# Reading a nanobody interface with a YdhG-like protein

The target was a YdhG-like domain-containing protein from Lactobacillales, possibly one domain of a longer chain.

Target sequence: MNTFTEFISAIEDPKHRARVEEVLTWVSETFPQLKTRIAWNQPMFTDHGTFIVGFSISKKHMAFTPEEAGISHFEDDLKAAKIDHTKGIVRMPWDQPFNYELLKQMIEFNIQDKAKIDKFWRPVKRT

Starting nanobody (VHH): EVQLVESGGGLVQAGGSLRLSCAASGFTFDYYATTWYRQAPGKEREWVAAIIFMGVTKYADSVKGRFTISRDNSKNTVYLQMNSLKPEDTAVYYCNVEILEGEDTTDDYWGQGTQVTVSS

Here is the predicted structure of the unmutated complex.
Amino acid sequence: MNTFTEFISAIEDPKHRARVEEVLTWVSETFPQLKTRIAWNQPMFTDHGTFIVGFSISKKHMAFTPEEAGISHFEDDLKAAKIDHTKGIVRMPWDQPFNYELLKQMIEFNIQDKAKIDKFWRPVKRT
Amino acid sequence: EVQLVESGGGLVQAGGSLRLSCAASGFTFDYYATTWYRQAPGKEREWVAAIIFMGVTKYADSVKGRFTISRDNSKNTVYLQMNSLKPEDTAVYYCNVEILEGEDTTDDYWGQGTQVTVSS
Repeated sequence: MNTFTEFISAIEDPKHRARVEEVLTWVSETFPQLKTRIAWNQPMFTDHGTFIVGFSISKKHMAFTPEEAGISHFEDDLKAAKIDHTKGIVRMPWDQPFNYELLKQMIEFNIQDKAKIDKFWRPVKRT
Repeated sequence: EVQLVESGGGLVQAGGSLRLSCAASGFTFDYYATTWYRQAPGKEREWVAAIIFMGVTKYADSVKGRFTISRDNSKNTVYLQMNSLKPEDTAVYYCNVEILEGEDTTDDYWGQGTQVTVSS
């Protein structure tokens, strides 16, 4: 699997497939500077070689991660909106509207916060 | 230096259980993919199970329902719980860790392996 089109085409449920296509297209159109990558058969968006956001699916939800730092930055907002999340993953149930505003804010945060980061992932130690 | 150490192998009777561990040291990334492979003498190394970022797990058909992969991120350790073992599961088990490093670059690391022997 090498493209977002292939990832989307492999989704069996037509409603899930349509949502995934809508969300991934929305990211590409809203942030045209981001590049796309498939890793471990999962879609990712990058900026100048650094990870910005990645997506996965399950039977119950579409999920995305902005790394743990991205989730921790928005923790109060996530709790106030009662959005299902772990330390590393935000979960968007298929039977609820997708929260584009949250996704937009997390992507914007990572673009800014990682503007000077050359490595794919955030470093654990700052120098 | 990245290092991987497998442990938990041994001799077990058919129907028994073992838990393999793959402990990683020398890196501080929160996101990586870990895959277990196995190799019996005279055979090619074969894929067994994987846990990737976001916690997605995958299994080879030959082990589905018998093996469970899990991860403890606080210890950088991945486990393979092997139940209902069969003589056909006899092999050296290797863990592989993949780390994304650049826009299209992936580095990988291998342990030295741990022997699993299942007697009938």

The site spanned the target's strand and loop residues from R37 to M44, neighbouring strands around F55 and T65, the acidic pair E67 and E68, and a C-terminal loop containing W121. All three of the binder's CDR loops reached it. Numbering is sequential along each chain and follows no antibody scheme. Every structure and effect on binding described here came from computation, with nothing measured experimentally.

## 1. E98Y

With E98Y, predicted binding was greatly reduced. Binder E98, in CDR3, had hydrogen-bonded to target W40, and the mutant could not be placed reliably. A carboxylate suits an indole NH, and the bulkier tyrosine probably could not reproduce that geometry.

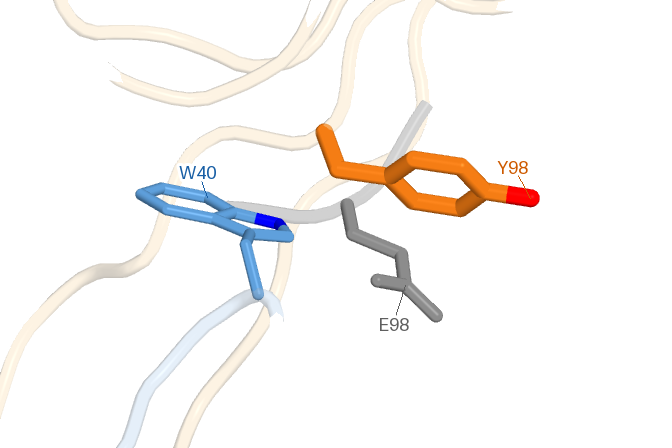
E98Y near target W40, with the old side chain gray, the new one orange and target residues blue. The close-ups each come from a single predicted structure, whose polar contacts are dashed; a bond that most other predictions lack is treated as absent in the text.

## 2. K58I/T105P

K58I/T105P ranked worse. Binder K58, in CDR2, had only grazed target W40 and N41, as T105 in CDR3 had grazed target R37, yet the binding mode became uncertain. Proline may have distorted CDR3, though the substitutions were not separated.

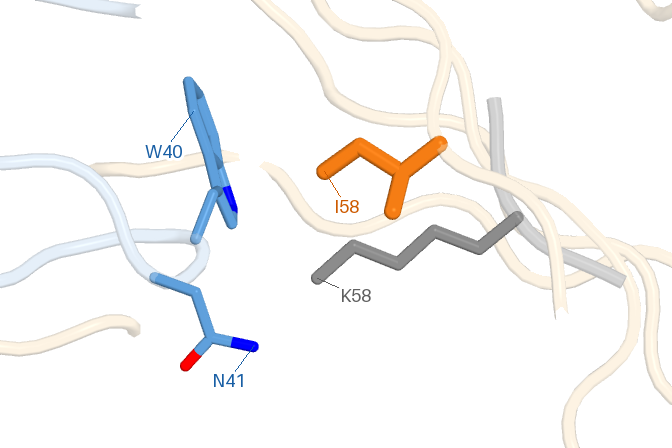
K58I beside target W40 and N41.

## 3. F53H/E98F

Predicted affinity decreased sharply with F53H/E98F, and no dependable pose emerged. Binder F53, in CDR2, had packed against target W40, Q42, M44 and T65. Histidine made this position more polar, while phenylalanine at 98 could not keep the hydrogen bond to target W40. Either could have been costly.

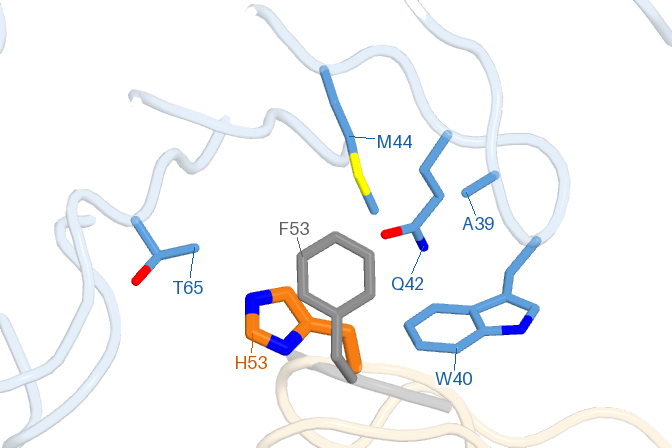
F53H, laid onto the earlier design's pose, with target A39, W40, Q42, M44 and T65.

## 4. L100Y/E103A

L100Y/E103A was expected to be a much weaker binder, and its placement was uncertain. In CDR3, L100 had nestled among target R37, A39, W40, M44, F120 and W121, while E103 had formed a salt bridge with target K35. Tyrosine may have crowded the pocket, and alanine removed the charge, but their shares are unknown.

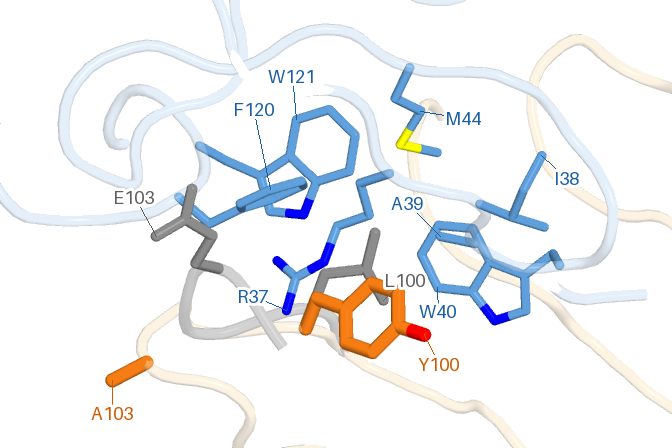
L100Y/E103A with target R37, A39, W40, M44, F120 and W121.

## 5. T28D/G102T

T28D/G102T greatly improved predicted binding and became the best design so far. In CDR1, T28 had brushed target V124, whereas D28 packed against target P123 and made a backbone-to-backbone hydrogen bond with V124. In CDR3, T102 kept glycine's backbone hydrogen bond to target R37.

Elsewhere, binder F29 and N76 reached target R126, and binder F53 gained a backbone hydrogen bond to target Q42 as binder I52 lost contact with it. A closer hold on the target's C-terminal loop is a plausible explanation, but neither substitution can be credited alone.

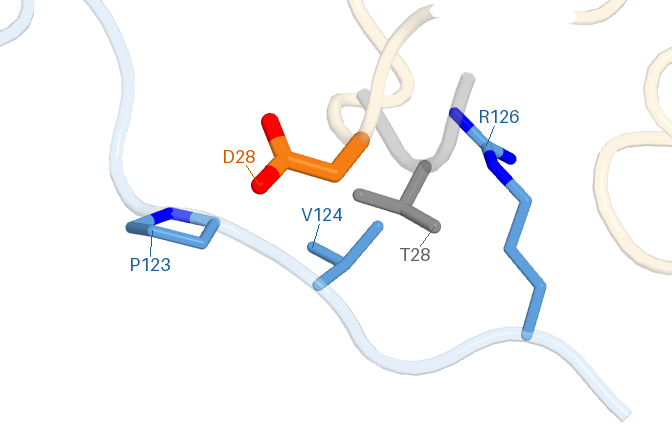
T28D beside target P123, V124 and R126.

## 6. V56I

V56I left predicted binding essentially unchanged and was not kept. The larger CDR2 side chain turned a glancing contact with target Q42 into packing. Binder F53 gained contact with target G54 but lost its hydrogen bond to Q42, so gains and losses may have cancelled.

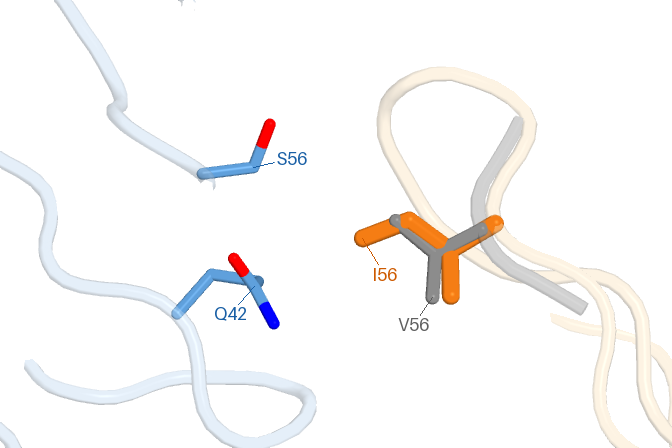
V56I near target Q42 and S56.

## 7. F53H/L100D

F53H/L100D ranked far worse, with no reliable binding mode. Binder F53 and L100 had both lain against target W40 and M44, with target F51, F120 and W121 extending the nonpolar surface. Burying polar or charged groups there would cost them their water with little in return, a likely problem for this pair.

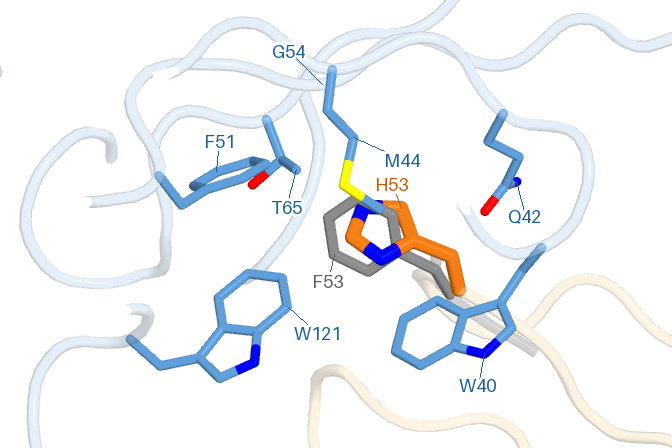
F53H, laid onto the earlier design's pose, among target W40, Q42, M44, F51, T65 and W121.

## 8. F29E

Predicted affinity decreased with F29E. Binder F29 had packed against target W121 and hydrogen-bonded through its backbone to target R126, but glutamate made no lasting contact. Binder E103 also lost its salt bridge to target K35. The aromatic ring probably both covered the tryptophan and helped shape CDR1.

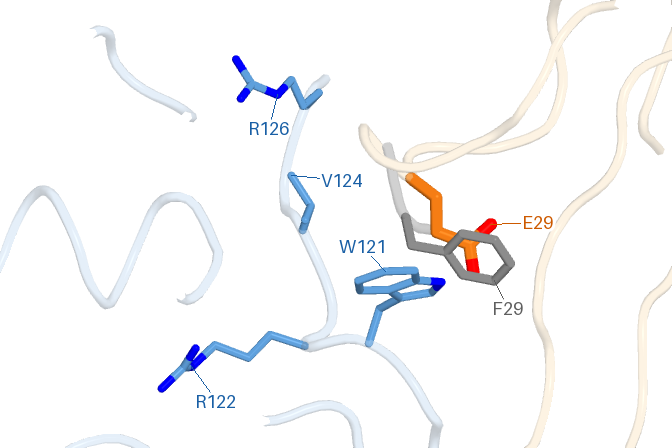
F29E near target W121, R122, V124 and R126.

## 9. F53L

F53L was expected to be a stronger binder and replaced the best design so far. Leucine kept the packing against target W40, F51, T65 and W121 and the backbone hydrogen bond to target Q42, but no longer packed against Q42 or M44. Binder I52 regained target Q42, while binder N76 left target R126. The smaller hydrophobic side chain may simply have fitted more comfortably.

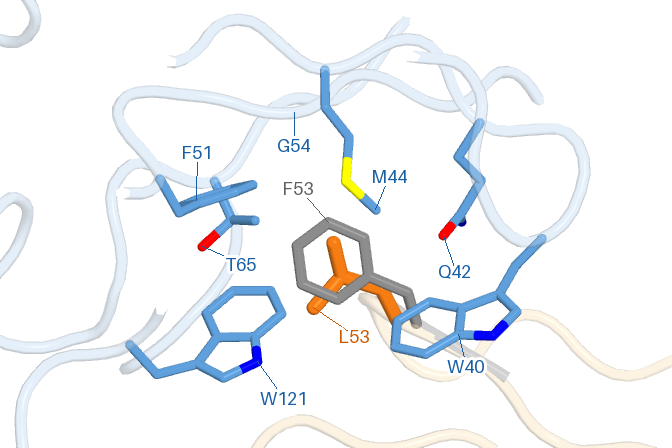
F53L among target W40, Q42, M44, F51, T65 and W121.

## 10. Y31I

Y31I reduced predicted binding. Binder Y31 had packed against target E67 and W121 and hydrogen-bonded to the backbone of target E68. Isoleucine retained only W121. Binder D28 also let go of target P123 and V124, and binder F29 of W121, suggesting that the tyrosine positioned much of CDR1.

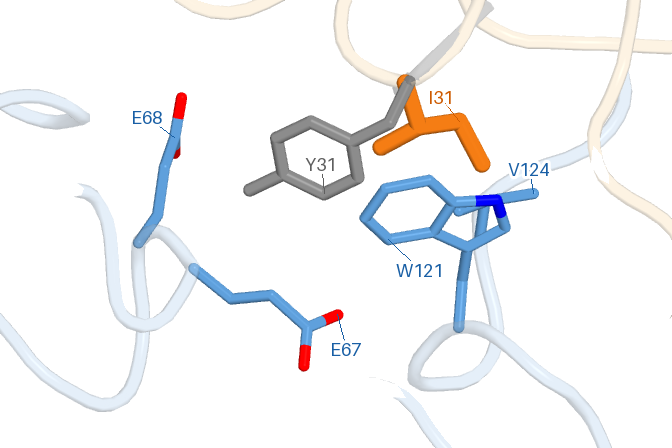
Y31I with target E67, E68, W121 and V124.

## 11. Y31K/I52Y

Y31K/I52Y ranked much worse and had no dependable pose. Lysine might seem suited to target E67 and E68, but it lacked the ring that had lain against target W121. In CDR2, tyrosine brought bulk and a hydroxyl where I52 had packed against target W40 and Q42. The result could not distinguish these effects.

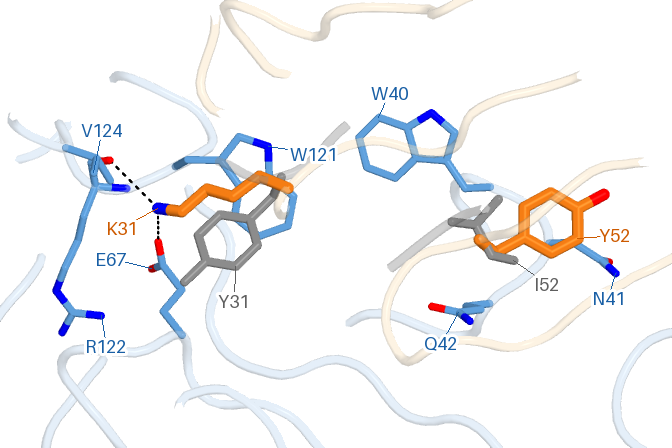
Y31K/I52Y near target W40, N41, Q42, E67, W121 and V124.

## 12. A33W

Predicted affinity decreased steeply with A33W. Both side chains at this CDR1 position packed against target W40, and binder N76 even regained target R126, so the contacts did not explain the drop. Crowding by the much larger ring is one possibility.

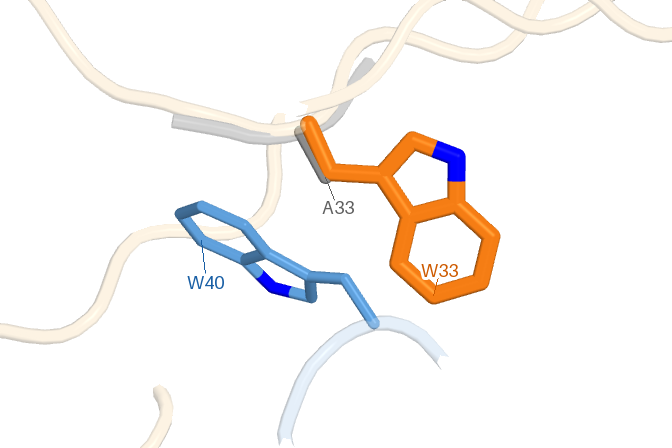
A33W against target W40.

## 13. L53N/T106V

L53N/T106V was expected to be a far weaker binder and could not be positioned with confidence. Asparagine put an amide where binder L53 had met target W40, F51, T65 and W121. Valine removed the hydroxyl of CDR3 residue T106, which had hydrogen-bonded to target R37. Both plausibly mismatched their surroundings.

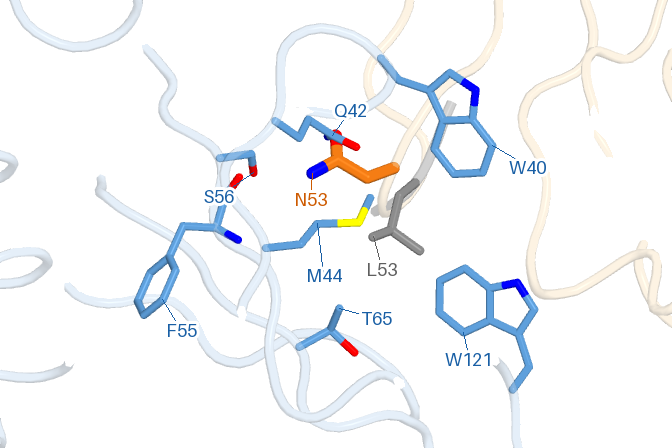
L53N, laid onto the earlier design's pose, with target W40, Q42, M44, T65 and W121.

## 14. K58E

With K58E, predicted binding was about the same, and lysine was retained. Binder K58 had only skimmed target N41, and glutamate made no steady contact, while binder E103 slipped off target F120. Tolerance of a charge reversal suggests that position 58 was peripheral. It also hints that proline caused the earlier K58I/T105P decline, without proving it.

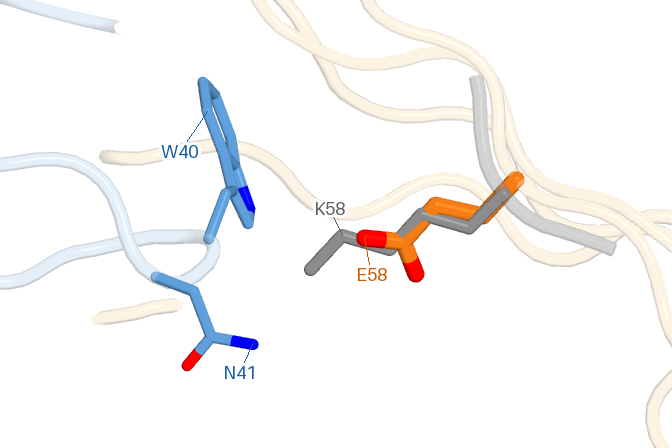
K58E near target W40 and N41.

## 15. Y31I/I52V

Y31I/I52V ranked worse. The CDR1 losses seen with Y31I alone recurred, while binder V52 kept target W40 but no longer reached Q42. Losing the tyrosine was probably enough to account for the outcome, leaving little evidence about valine.

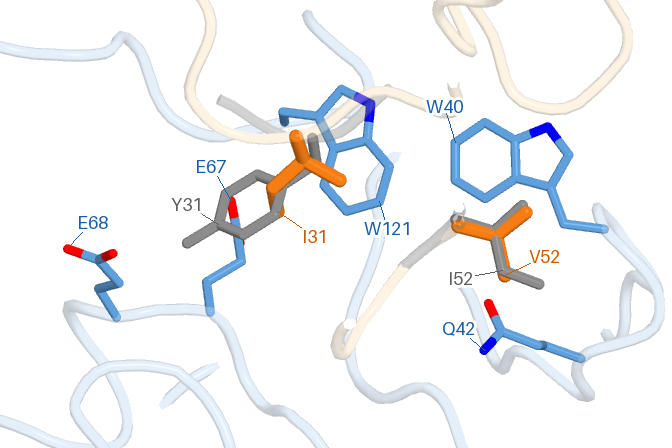
Y31I/I52V with target W40, Q42, E67, E68 and W121.

## 16. I52F/E103D

Predicted affinity increased with I52F/E103D, and both substitutions were kept. Binder F52 packed against target W40 and gave up Q42. The shorter D103 lost all of glutamate's contacts, including the salt bridge to target K35 and hydrogen bonds to target R37 and T46.

CDR3 rearranged its contacts: E101 took over from T102 in backbone hydrogen bonding to target R37, T102 packed against target G49 and K119, and L100 lost its backbone hydrogen bond to target W121. Aromatic packing, the resettled loop or both could explain the gain.

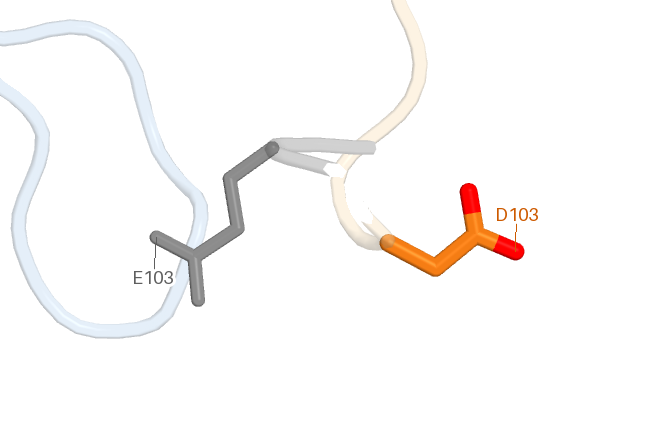
E103D, with the old binder laid onto the new pose and no target residue close enough to be drawn.

## What this target wants from a binder

The best design overall carried T28D/I52F/F53L/G102T/E103D. It ranked far better than the starting nanobody, and its interface was predicted with confidence.

Final sequence: EVQLVESGGGLVQAGGSLRLSCAASGFDFDYYATTWYRQAPGKEREWVAAIFLMGVTKYADSVKGRFTISRDNSKNTVYLQMNSLKPEDTAVYYCNVEILETDDTTDDYWGQGTQVTVSS

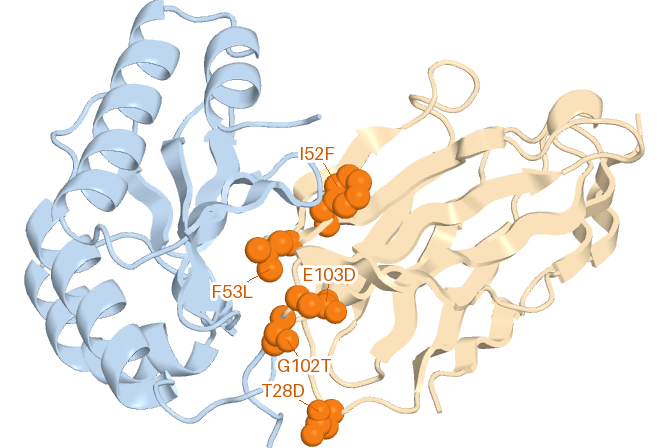
The final complex, with the target pale blue, the binder pale orange and side chains that differ from the start as orange spheres.

The predictions favor a largely hydrophobic surround for target W40: small alanine at binder position 33, leucine at 53 and 100, and phenylalanine at 52, supported only together with D103. Binder E98 supplies the hydrogen bond to that tryptophan. Binder M54, never varied, covers the neighbouring strands around target F55 and T65.

Around target W121, they favor the binder's aromatic F29 and Y31, with the tyrosine also reaching target E67 and E68. Binder D28 and T102, introduced as a pair, lie against the target's C-terminal loop, and the CDR3 backbone holds target R37. Binder positions 56 and 58 appear more forgiving, and the salt bridge to target K35 seems dispensable.

The modelled results argue against large rings at binder positions 33 and 98 and against giving up the aromatics at 29 and 31. On the weaker evidence of paired substitutions, they also discourage polar side chains at 53, charge or extra bulk at 100, and proline at 105.